Engineer: The target is the mRNA interferase HigB from Acidithiobacillus: MRVIAVSMLRDFWKLHPSAELPLRAWYGEVVNATWTQPADIKAQYPSAGVLKNRRVVFNIKGNDYRLIVAVSYKLQIIYVKFAGTHKDYDAVDADTVDIS

The starting antibody Fv, numbered sequentially along its heavy (H:) and light (L:) chains, is: VH: EVQLVQSGAEVKKPGESLKISCKGSGYDSTVFVIGWVRQMPGKGLEWMGIIIAVDGYKRYSPSFQGQVTISADKSITTAYLQWSSLKASDTAMYYCARFSTRGGVLLDYWGQGTLVTVSS VL: DIVMTQTPLSSPVTLGQPASISCRSSQSLVGESGTSYLSWLQQRPGQPPRLLIYKASTRASGVPDRFSGSGAGTDFTLKISRVEAEDVGVYYCMQGLDGHITFGGGTKVEIK

Predicted starting complex, target first:
């Protein structure tokens, strides 16, 4: 799948250097993935949360960081909507947040 | 089931080149994050570095920067460790391991090891 | 580099008795969530390492419950409640908090 925008991941790990390798690993897995439904994501990422509005929340580096994306299965595109600490995540509406 | 299968044992002379491999199998086609670990005879584990095959991003431990080359071919799910000129001090067991993000930073699947012996 | 110091270097134990292994890090291993990111590896004789414990206390899949991890911050302990013959080997602590992995020096568990 294609990820838009990778610059948001880079901007996040500049502020949180411990997220760089985990996010690069996540990016590598997603770029090679061909998910067609939420169940495919859950099979690969059992701890991922399926949200409203075709969104998914991933846990990055154990429990430290949250990554929220919107998924277009038809277009095979992942849109990055939010990256933050678990604390930042608790303060946003995961179904609607967009810091892109 | 995820498996990492490494190339066979090598016996080399100082100054020779060598490239050893680590092939993932039983993967979903999406996991290409491999680290390399050295274990010298009777010694502990040493981190060498990591590669992310999709974009070729790699990071070496400072002790191994300029000493080895880490590479990957994502089309065949294979990572490589390469020396341009082996030294007797390179005699060791070399493991590849999968990097996982689920538990922070951890190595959850390990290859069987490749024994490299460098002697004159 | 974060230095990982293990004690003891060797732990000879009687079958069925407990074993305890200590690991100390030169810096806190606490991440943004308050989780301590410390792993334990087991290497049986002639075998590759395997993941035993992660996040200080979470057992990896297929690891018997006689293995337990504890501790936080800089001080961690691996315990085997009743040592069995298959527990012989070398145990390593491991961290990668800053993206650079370092290992402890190892602790050999053996039957006396």
């Amino acid at each position: 799948m294609r990820v838009i925008a990778v610059s948001m991941l880079r901007d996040f790990w500049k502020l949180h250097p411990s997220a760089e390798l985990p996010l690069r690993a996540w990016y590598g897995e997603v770029v090679n993935a061909t998910w067609t439904q939420p169940a495919d994501i859950k099979a690969q990422y059992p701890s991922a949360g399926v949200l409203k509005n075709r969104r998914v929340v991933f846990n990055i580096k154990g429990n430290d960081y949250r990554l929220i994306v919107a998924v277009s299965y038809k277009l095979q595109i992942i849109y990055v909507k939010f990256a933050g600490t678990h604390k930042d995540y608790d303060a946003v509406d995961a179904d609607t947040v967009d810091i892109s | 089931e995820v498996q990492l299968v490494q190339s066979g044992a090598e016996v080399k002379k100082p100054g020779e080149s060598l490239k050893i491999s680590c092939k993932g199998s039983g993967y979903d086609s999406t996991v290409f994050v491999i680290g390399w670990v050295r274990q010298m005879p009777g010694k502990g584990l040493e981190w060498m570095g990591i590669i992310i095959a999709v974009d070729g991003y790699k990071r070496y431990s400072p002790s191994f920067q300029g000493q080895v080359t880490i590479s990957a071919d994502k089309s065949i799910t294979t990572a490589y460790l390469q020396w341009s000129s082996l030294k007797a001090s390179d005699t060791a067991m070399y493991y590849c391991a999968r990097f996982s993000t689920r538990g922070g930073v951890l190595l959850d699947y390990w290859g069987q090891g490749t024994l490299v012996t460098v002697s004159s | 580099d974060i230095v990982m110091t293990q004690t003891p270097l060797s732990s000879p134990v009687t079958l069925g008795q407990p074993a305890s292994i200590s690991c100390r890090s030169s810096q806190s291993l606490v991440g943004e969530s308050g989780t301590s990111y410390l792993s334990w590896l087991q290497q049986r004789p002639g075998q590759p390492p395997r993941l035993l414990i992660y996040k200080a206390s979470t057992r990896a899949s297929g690891v018997p419950d006689r293995f337990s991890g504890s501790g936080a911050g800089t001080d961690f302990t691996l315990k085997i409640s009743r040592v069995e013959a298959e527990d012989v080997g070398v145990y390593y602590c491991m961290q990668g908090l800053d993206g650079h992995i370092t290992f402890g020096g190892g602790t050999k568990v053996e039957i006396k």

Analyst: All structures and outcomes here are computed predictions, with no binding measurements behind them.

Engineer: Should I expect L:S33K+L:T35S to leave binding intact, or change it?

Analyst: Expect a change, much for the worse. L:Ser33 sits against target Asn63 and hydrogen-bonds to target Asp64 through both backbone and side chain, while L:Thr35 only grazes Asn63. The variant cannot be placed reliably. Lysine may not fit the serine's niche, but neither swap is isolated.

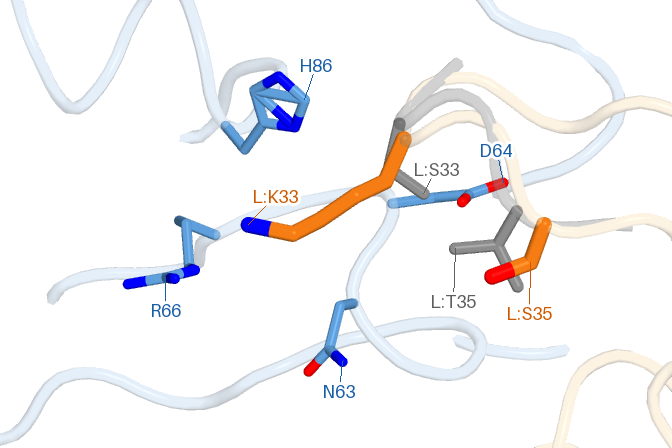
L:S33K+L:T35S near target Asn63 and Asp64, with old side chains gray, new ones orange and target residues blue. Dashes in these pictures mark polar contacts in a single prediction; the description keeps to bonds found in a majority of the models.

Engineer: Does the H:V33F variant bind less well than the starting design?

Analyst: No, it is predicted to bind about as well. Valine rests on target Ala25, and phenylalanine also reaches Leu21 on the same helix. The extra hydrophobic contact brings no clear benefit here, so the start remains the current lead.

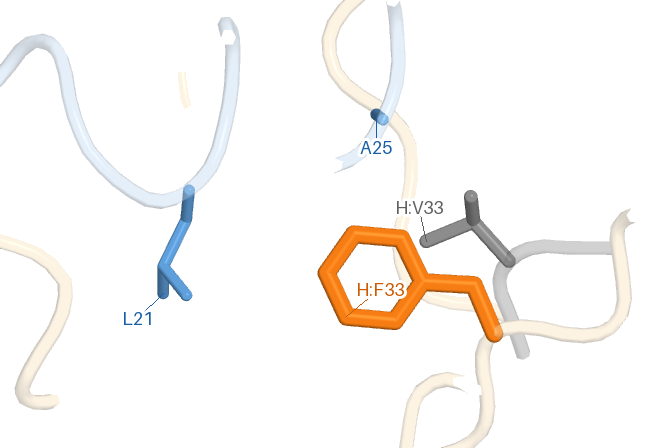
H:V33F beside target Leu21 and Ala25.

Engineer: After L:E32D, how well does this antibody bind?

Analyst: Less well, the prediction says. L:Glu32 lies against target Asp64 and Tyr65, with a backbone hydrogen bond to Asp64. Aspartate keeps the charge but is one carbon shorter, suggesting that reach matters, although its own contacts are uncertain.

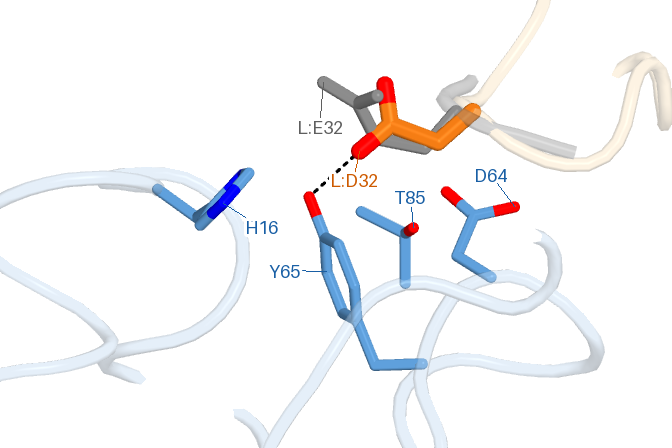
L:E32D near target Asp64 and Tyr65.

Engineer: Would you expect H:V33F+H:G103E to help engage the target?

Analyst: Yes, it is predicted to help, and becomes the current lead. H:Phe33 contacts target Ala25 as valine does, and H:Glu103, like glycine, only brushes target Gly62. Neighbouring H:Arg102 gains a backbone-to-backbone hydrogen bond with Gly62, though H:Asp55 loses its salt bridge to target Arg24. Since H:V33F alone is neutral, glutamate seems to make the difference in this pairing, perhaps by restraining the loop.

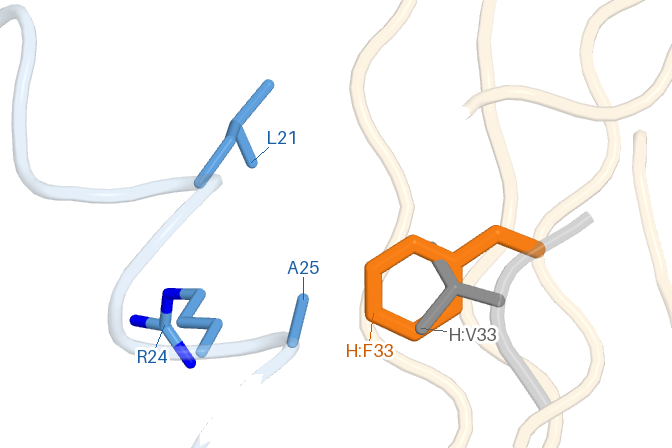
H:V33F near target Leu21, Arg24 and Ala25.

Engineer: What would you anticipate from H:V54K+L:E32K?

Analyst: A steep decline in predicted binding, with no dependable bound structure. H:Val54 skims target Gly28, Val31 and Asn32, while L:Glu32 lies against target Asp64, Tyr65 and Thr85. Either a long, charged side chain beside the helix or the light-chain charge reversal could be responsible.

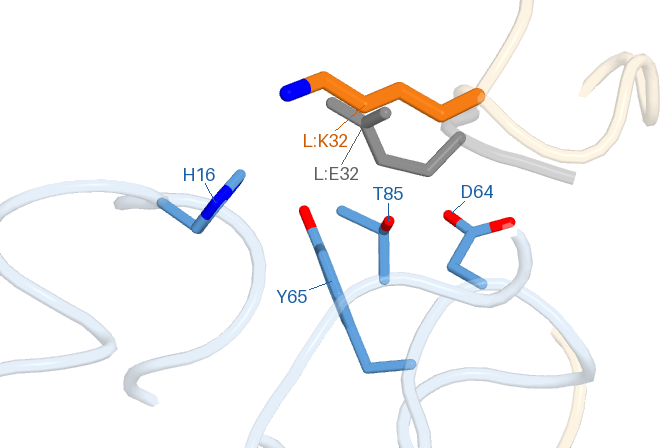
L:E32K, overlaid on the earlier design's pose, near target Asp64, Tyr65 and Thr85.

Engineer: Should H:D28T+H:F33A+H:F99V leave binding intact, or change it?

Analyst: The predicted change is for the better, and all three swaps carry forward. Neither residue at H:28 has a steady target contact. Alanine at H:33 gives up target Ala25, valine at H:99 retreats from target Leu21, and H:Arg59 loses its salt bridge to target Glu20. These losses do not explain the gain, and no single swap can take credit.

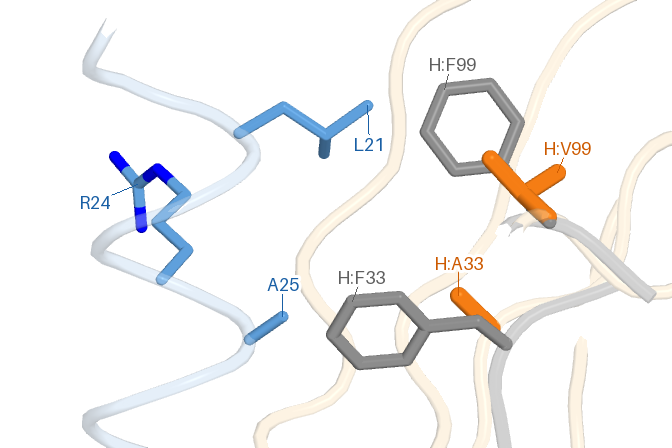
H:F33A+H:F99V near target Leu21, Arg24 and Ala25.

Engineer: Does H:Y57T bind less well than the current lead?

Analyst: Yes, less well as modelled. Tyrosine covers target Leu21 and Arg24. Threonine hydrogen-bonds to Arg24 but leaves Leu21, while H:Arg59 regains target Glu20 and also approaches the like-charged Arg24. The ring's broad surface seems worth more than the added polar bonds.

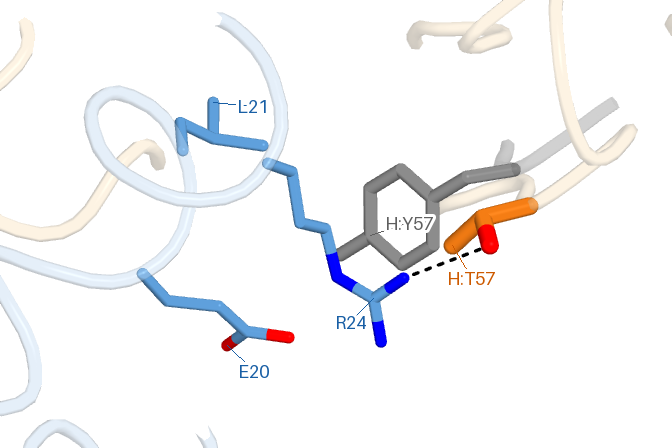
H:Y57T beside target Glu20, Leu21 and Arg24.

Engineer: After H:A33F, how well does it bind?

Analyst: Probably better, by the prediction, making this the current lead. Alanine has no steady contact, whereas phenylalanine reaches target Leu21. H:Thr30 also gains hydrogen bonds to target Glu29 and Asn32, so the ring may help seat the whole loop along the helix.

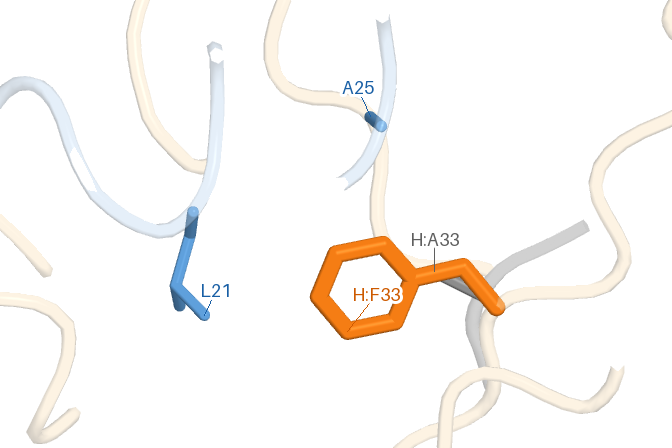
H:A33F beside target Leu21 and Ala25.

Engineer: Would you expect H:F33S+H:E103R to help?

Analyst: No, it is expected to hinder engagement. Serine loses the ring's contact with target Leu21, arginine loses glutamate's faint touch on target Gly62, and the H:Thr30 hydrogen bonds disappear. That resembles having alanine at H:33, though the charge reversal may contribute.

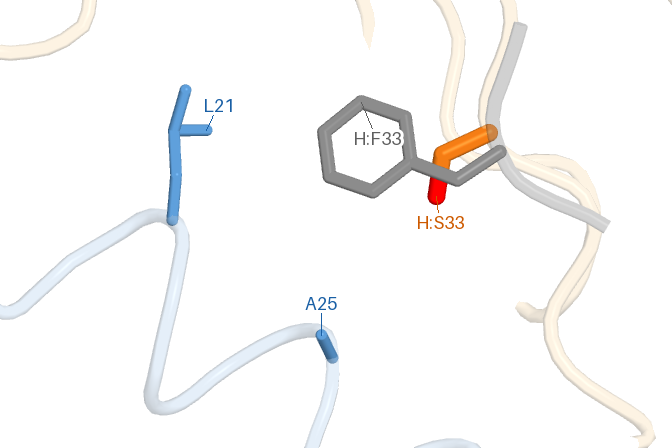
H:F33S beside target Leu21 and Ala25.

Engineer: What outcome would you anticipate for H:T28Q+H:T101M+H:E103F?

Analyst: A large predicted decline. H:28 stays off the target, and H:103 still only skims target Gly62. Methionine keeps threonine's contacts with target Leu21 and Pro22 and adds Ala25, yet H:Thr30 loses its hydrogen bonds. The added bulk may shift how the loops meet the helix.

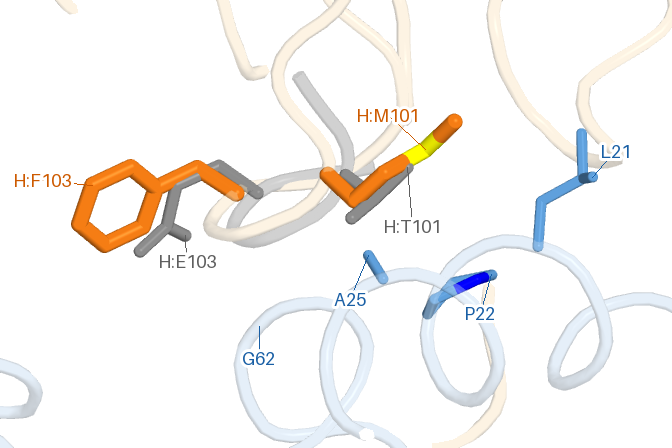
H:T101M+H:E103F near target Leu21, Pro22, Ala25 and Gly62.

Engineer: Should I expect L:G31E+L:S33G to preserve binding, or change it?

Analyst: Expect it to worsen sharply. Unlike glycine, L:Glu31 hydrogen-bonds to target Ser18 and Tyr65 and pairs with Lys61, but it also brings negative charge beside target Asp64. Both L:Ser33 hydrogen bonds to Asp64 vanish, as does the one from the L:Glu32 backbone. The new bonds apparently cannot replace that network.

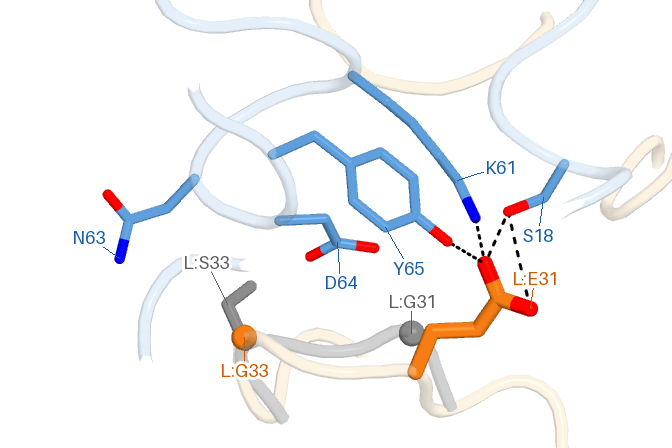
L:G31E+L:S33G among target Ser18, Lys61, Asp64 and Tyr65.

Engineer: Does H:I50V+H:V105K bind less well than the current lead?

Analyst: Yes, far less well in the prediction. Valine, a carbon smaller than isoleucine, loses target Leu21, and lysine gives up the light touch of H:Val105 on that leucine. Thinning the hydrophobic cover around Leu21 is a plausible cause, as is putting a charge nearby.

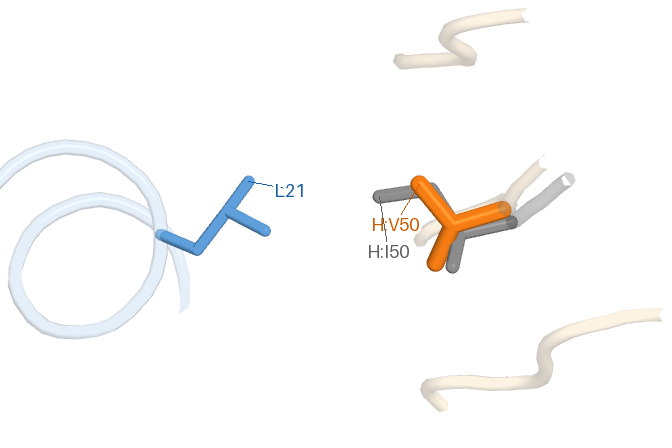
H:I50V beside target Leu21.

Engineer: After H:D55E, how well does it bind?

Analyst: About as well as before, as computed, so the current lead stays. Aspartate only grazes target Arg24, and glutamate grazes both Arg24 and Tyr27. This peripheral position seems to accept either acid.

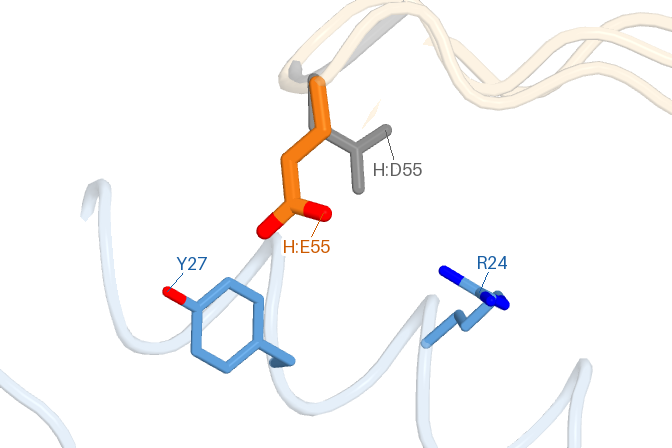
H:D55E near target Arg24 and Tyr27.

Engineer: Would L:Y37R+L:L97S+L:G99I help engagement?

Analyst: No, it is predicted to hinder it badly, leaving no trustworthy placement. L:Tyr37 lies against target Lys61 and Asp64, hydrogen-bonding to Asp64 and the Lys61 backbone. L:Leu97 and L:Gly99 make only marginal contacts, so losing the tyrosine is the likeliest cause, though it is not isolated.

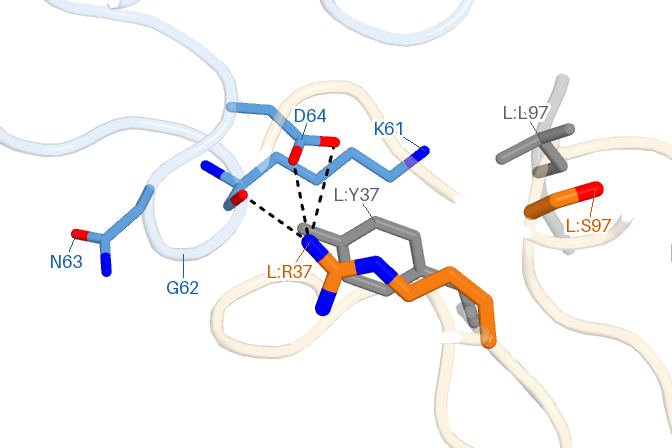
L:Y37R+L:L97S beside the target loop from Lys61 to Asp64.

Engineer: What would you anticipate from H:T30D+H:T101I+L:Y37L?

Analyst: A severe drop in predicted binding, with the new contacts unresolved. Aspartate puts an acid where H:Thr30 bonds to target Glu29, isoleucine adds bulk by target Leu21 and Pro22, and leucine lacks the hydroxyl L:Tyr37 offers the target loop. Any of these could hurt.

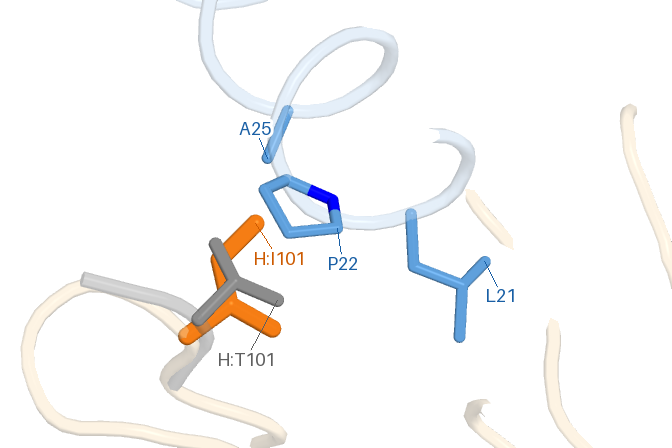
H:T101I near target Leu21, Pro22 and Ala25.

Engineer: Should H:Y57T+H:T101F+L:Y37E leave binding intact, or change it?

Analyst: Modelled binding changes greatly for the worse. H:Thr57 still touches target Arg24, but that swap is unfavorable alone in an earlier lead. H:Phe101 keeps target Leu21 and Pro22 and adds a backbone bond to Lys61. L:Glu37 trades tyrosine's hydrogen bonds for a salt bridge to target Lys61, probably at the price of repulsion from Asp64.

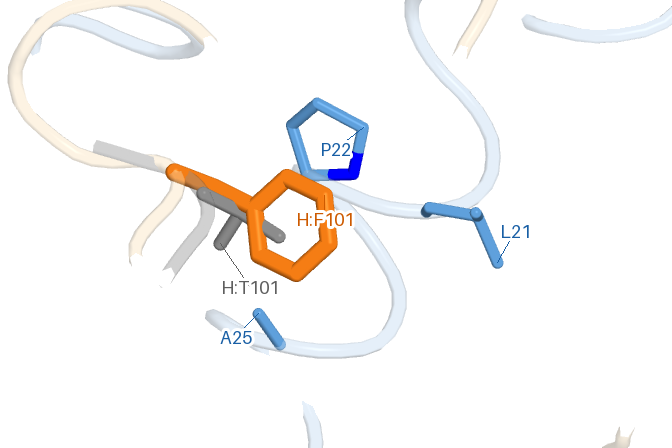
H:T101F near target Leu21, Pro22 and Ala25.

Engineer: Does L:E32R+L:G99I bind less well than the current lead?

Analyst: Yes, predicted binding is much weaker. Arginine keeps glutamate's contacts and adds a hydrogen bond to target His16, while isoleucine presses on target Leu21, which glycine only brushes. These local gains do not explain the decline, but H:Thr30 loses its hydrogen bonds, hinting at a shifted fit.

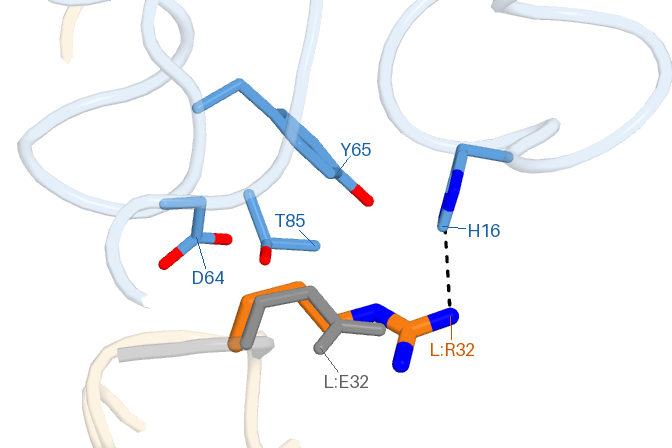
L:E32R near target His16, Asp64, Tyr65 and Thr85.

Engineer: Which design comes out best overall?

Analyst: The one carrying H:D28T+H:V33F+H:F99V+H:G103E, predicted to bind far better than the start, with a confidently modelled interface: VH: EVQLVQSGAEVKKPGESLKISCKGSGYTSTVFFIGWVRQMPGKGLEWMGIIIAVDGYKRYSPSFQGQVTISADKSITTAYLQWSSLKASDTAMYYCARVSTREGVLLDYWGQGTLVTVSS VL: DIVMTQTPLSSPVTLGQPASISCRSSQSLVGESGTSYLSWLQQRPGQPPRLLIYKASTRASGVPDRFSGSGAGTDFTLKISRVEAEDVGVYYCMQGLDGHITFGGGTKVEIK

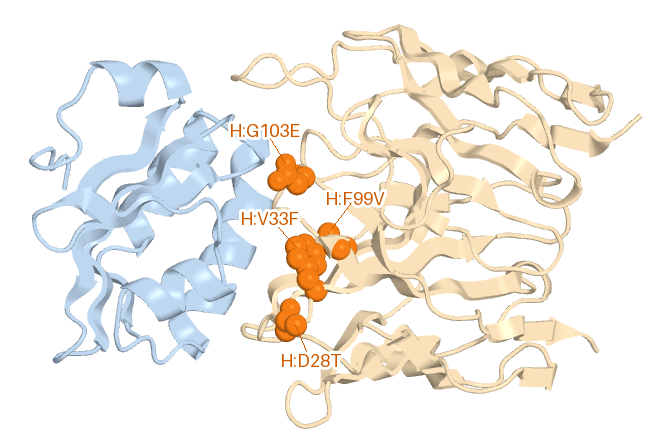
The final complex, with the target pale blue, the binder pale orange and side chains that differ from the start as orange spheres.

Engineer: What does this target want from a binder?

Analyst: The predictions favor holding two patches together. On the target helix, they favor hydrophobic H:Phe33 and H:Ile50 with compact H:Thr101 around Leu21, aromatic H:Tyr57 against Arg24, and H:Thr30 hydrogen-bonding to Glu29 and Asn32. On the target loop from Lys61 to Asp64, they favor the reach of L:Glu32, the small hydroxyl side chain of L:Ser33 and the ring and hydroxyl of L:Tyr37. H:Arg102 spans both patches, pairing with target Glu29 and bonding to the Gly62 backbone, perhaps aided by H:Glu103.

They disfavor shortening L:Glu32 or replacing H:Tyr57 with threonine. Judging only from combined swaps, they also argue against new acids near target Asp64, positive charge at L:32 or L:33, and extra bulk at H:101 or L:99. Added contacts do not pay in variants that lose hydrogen bonds at H:Thr30 or target Asp64.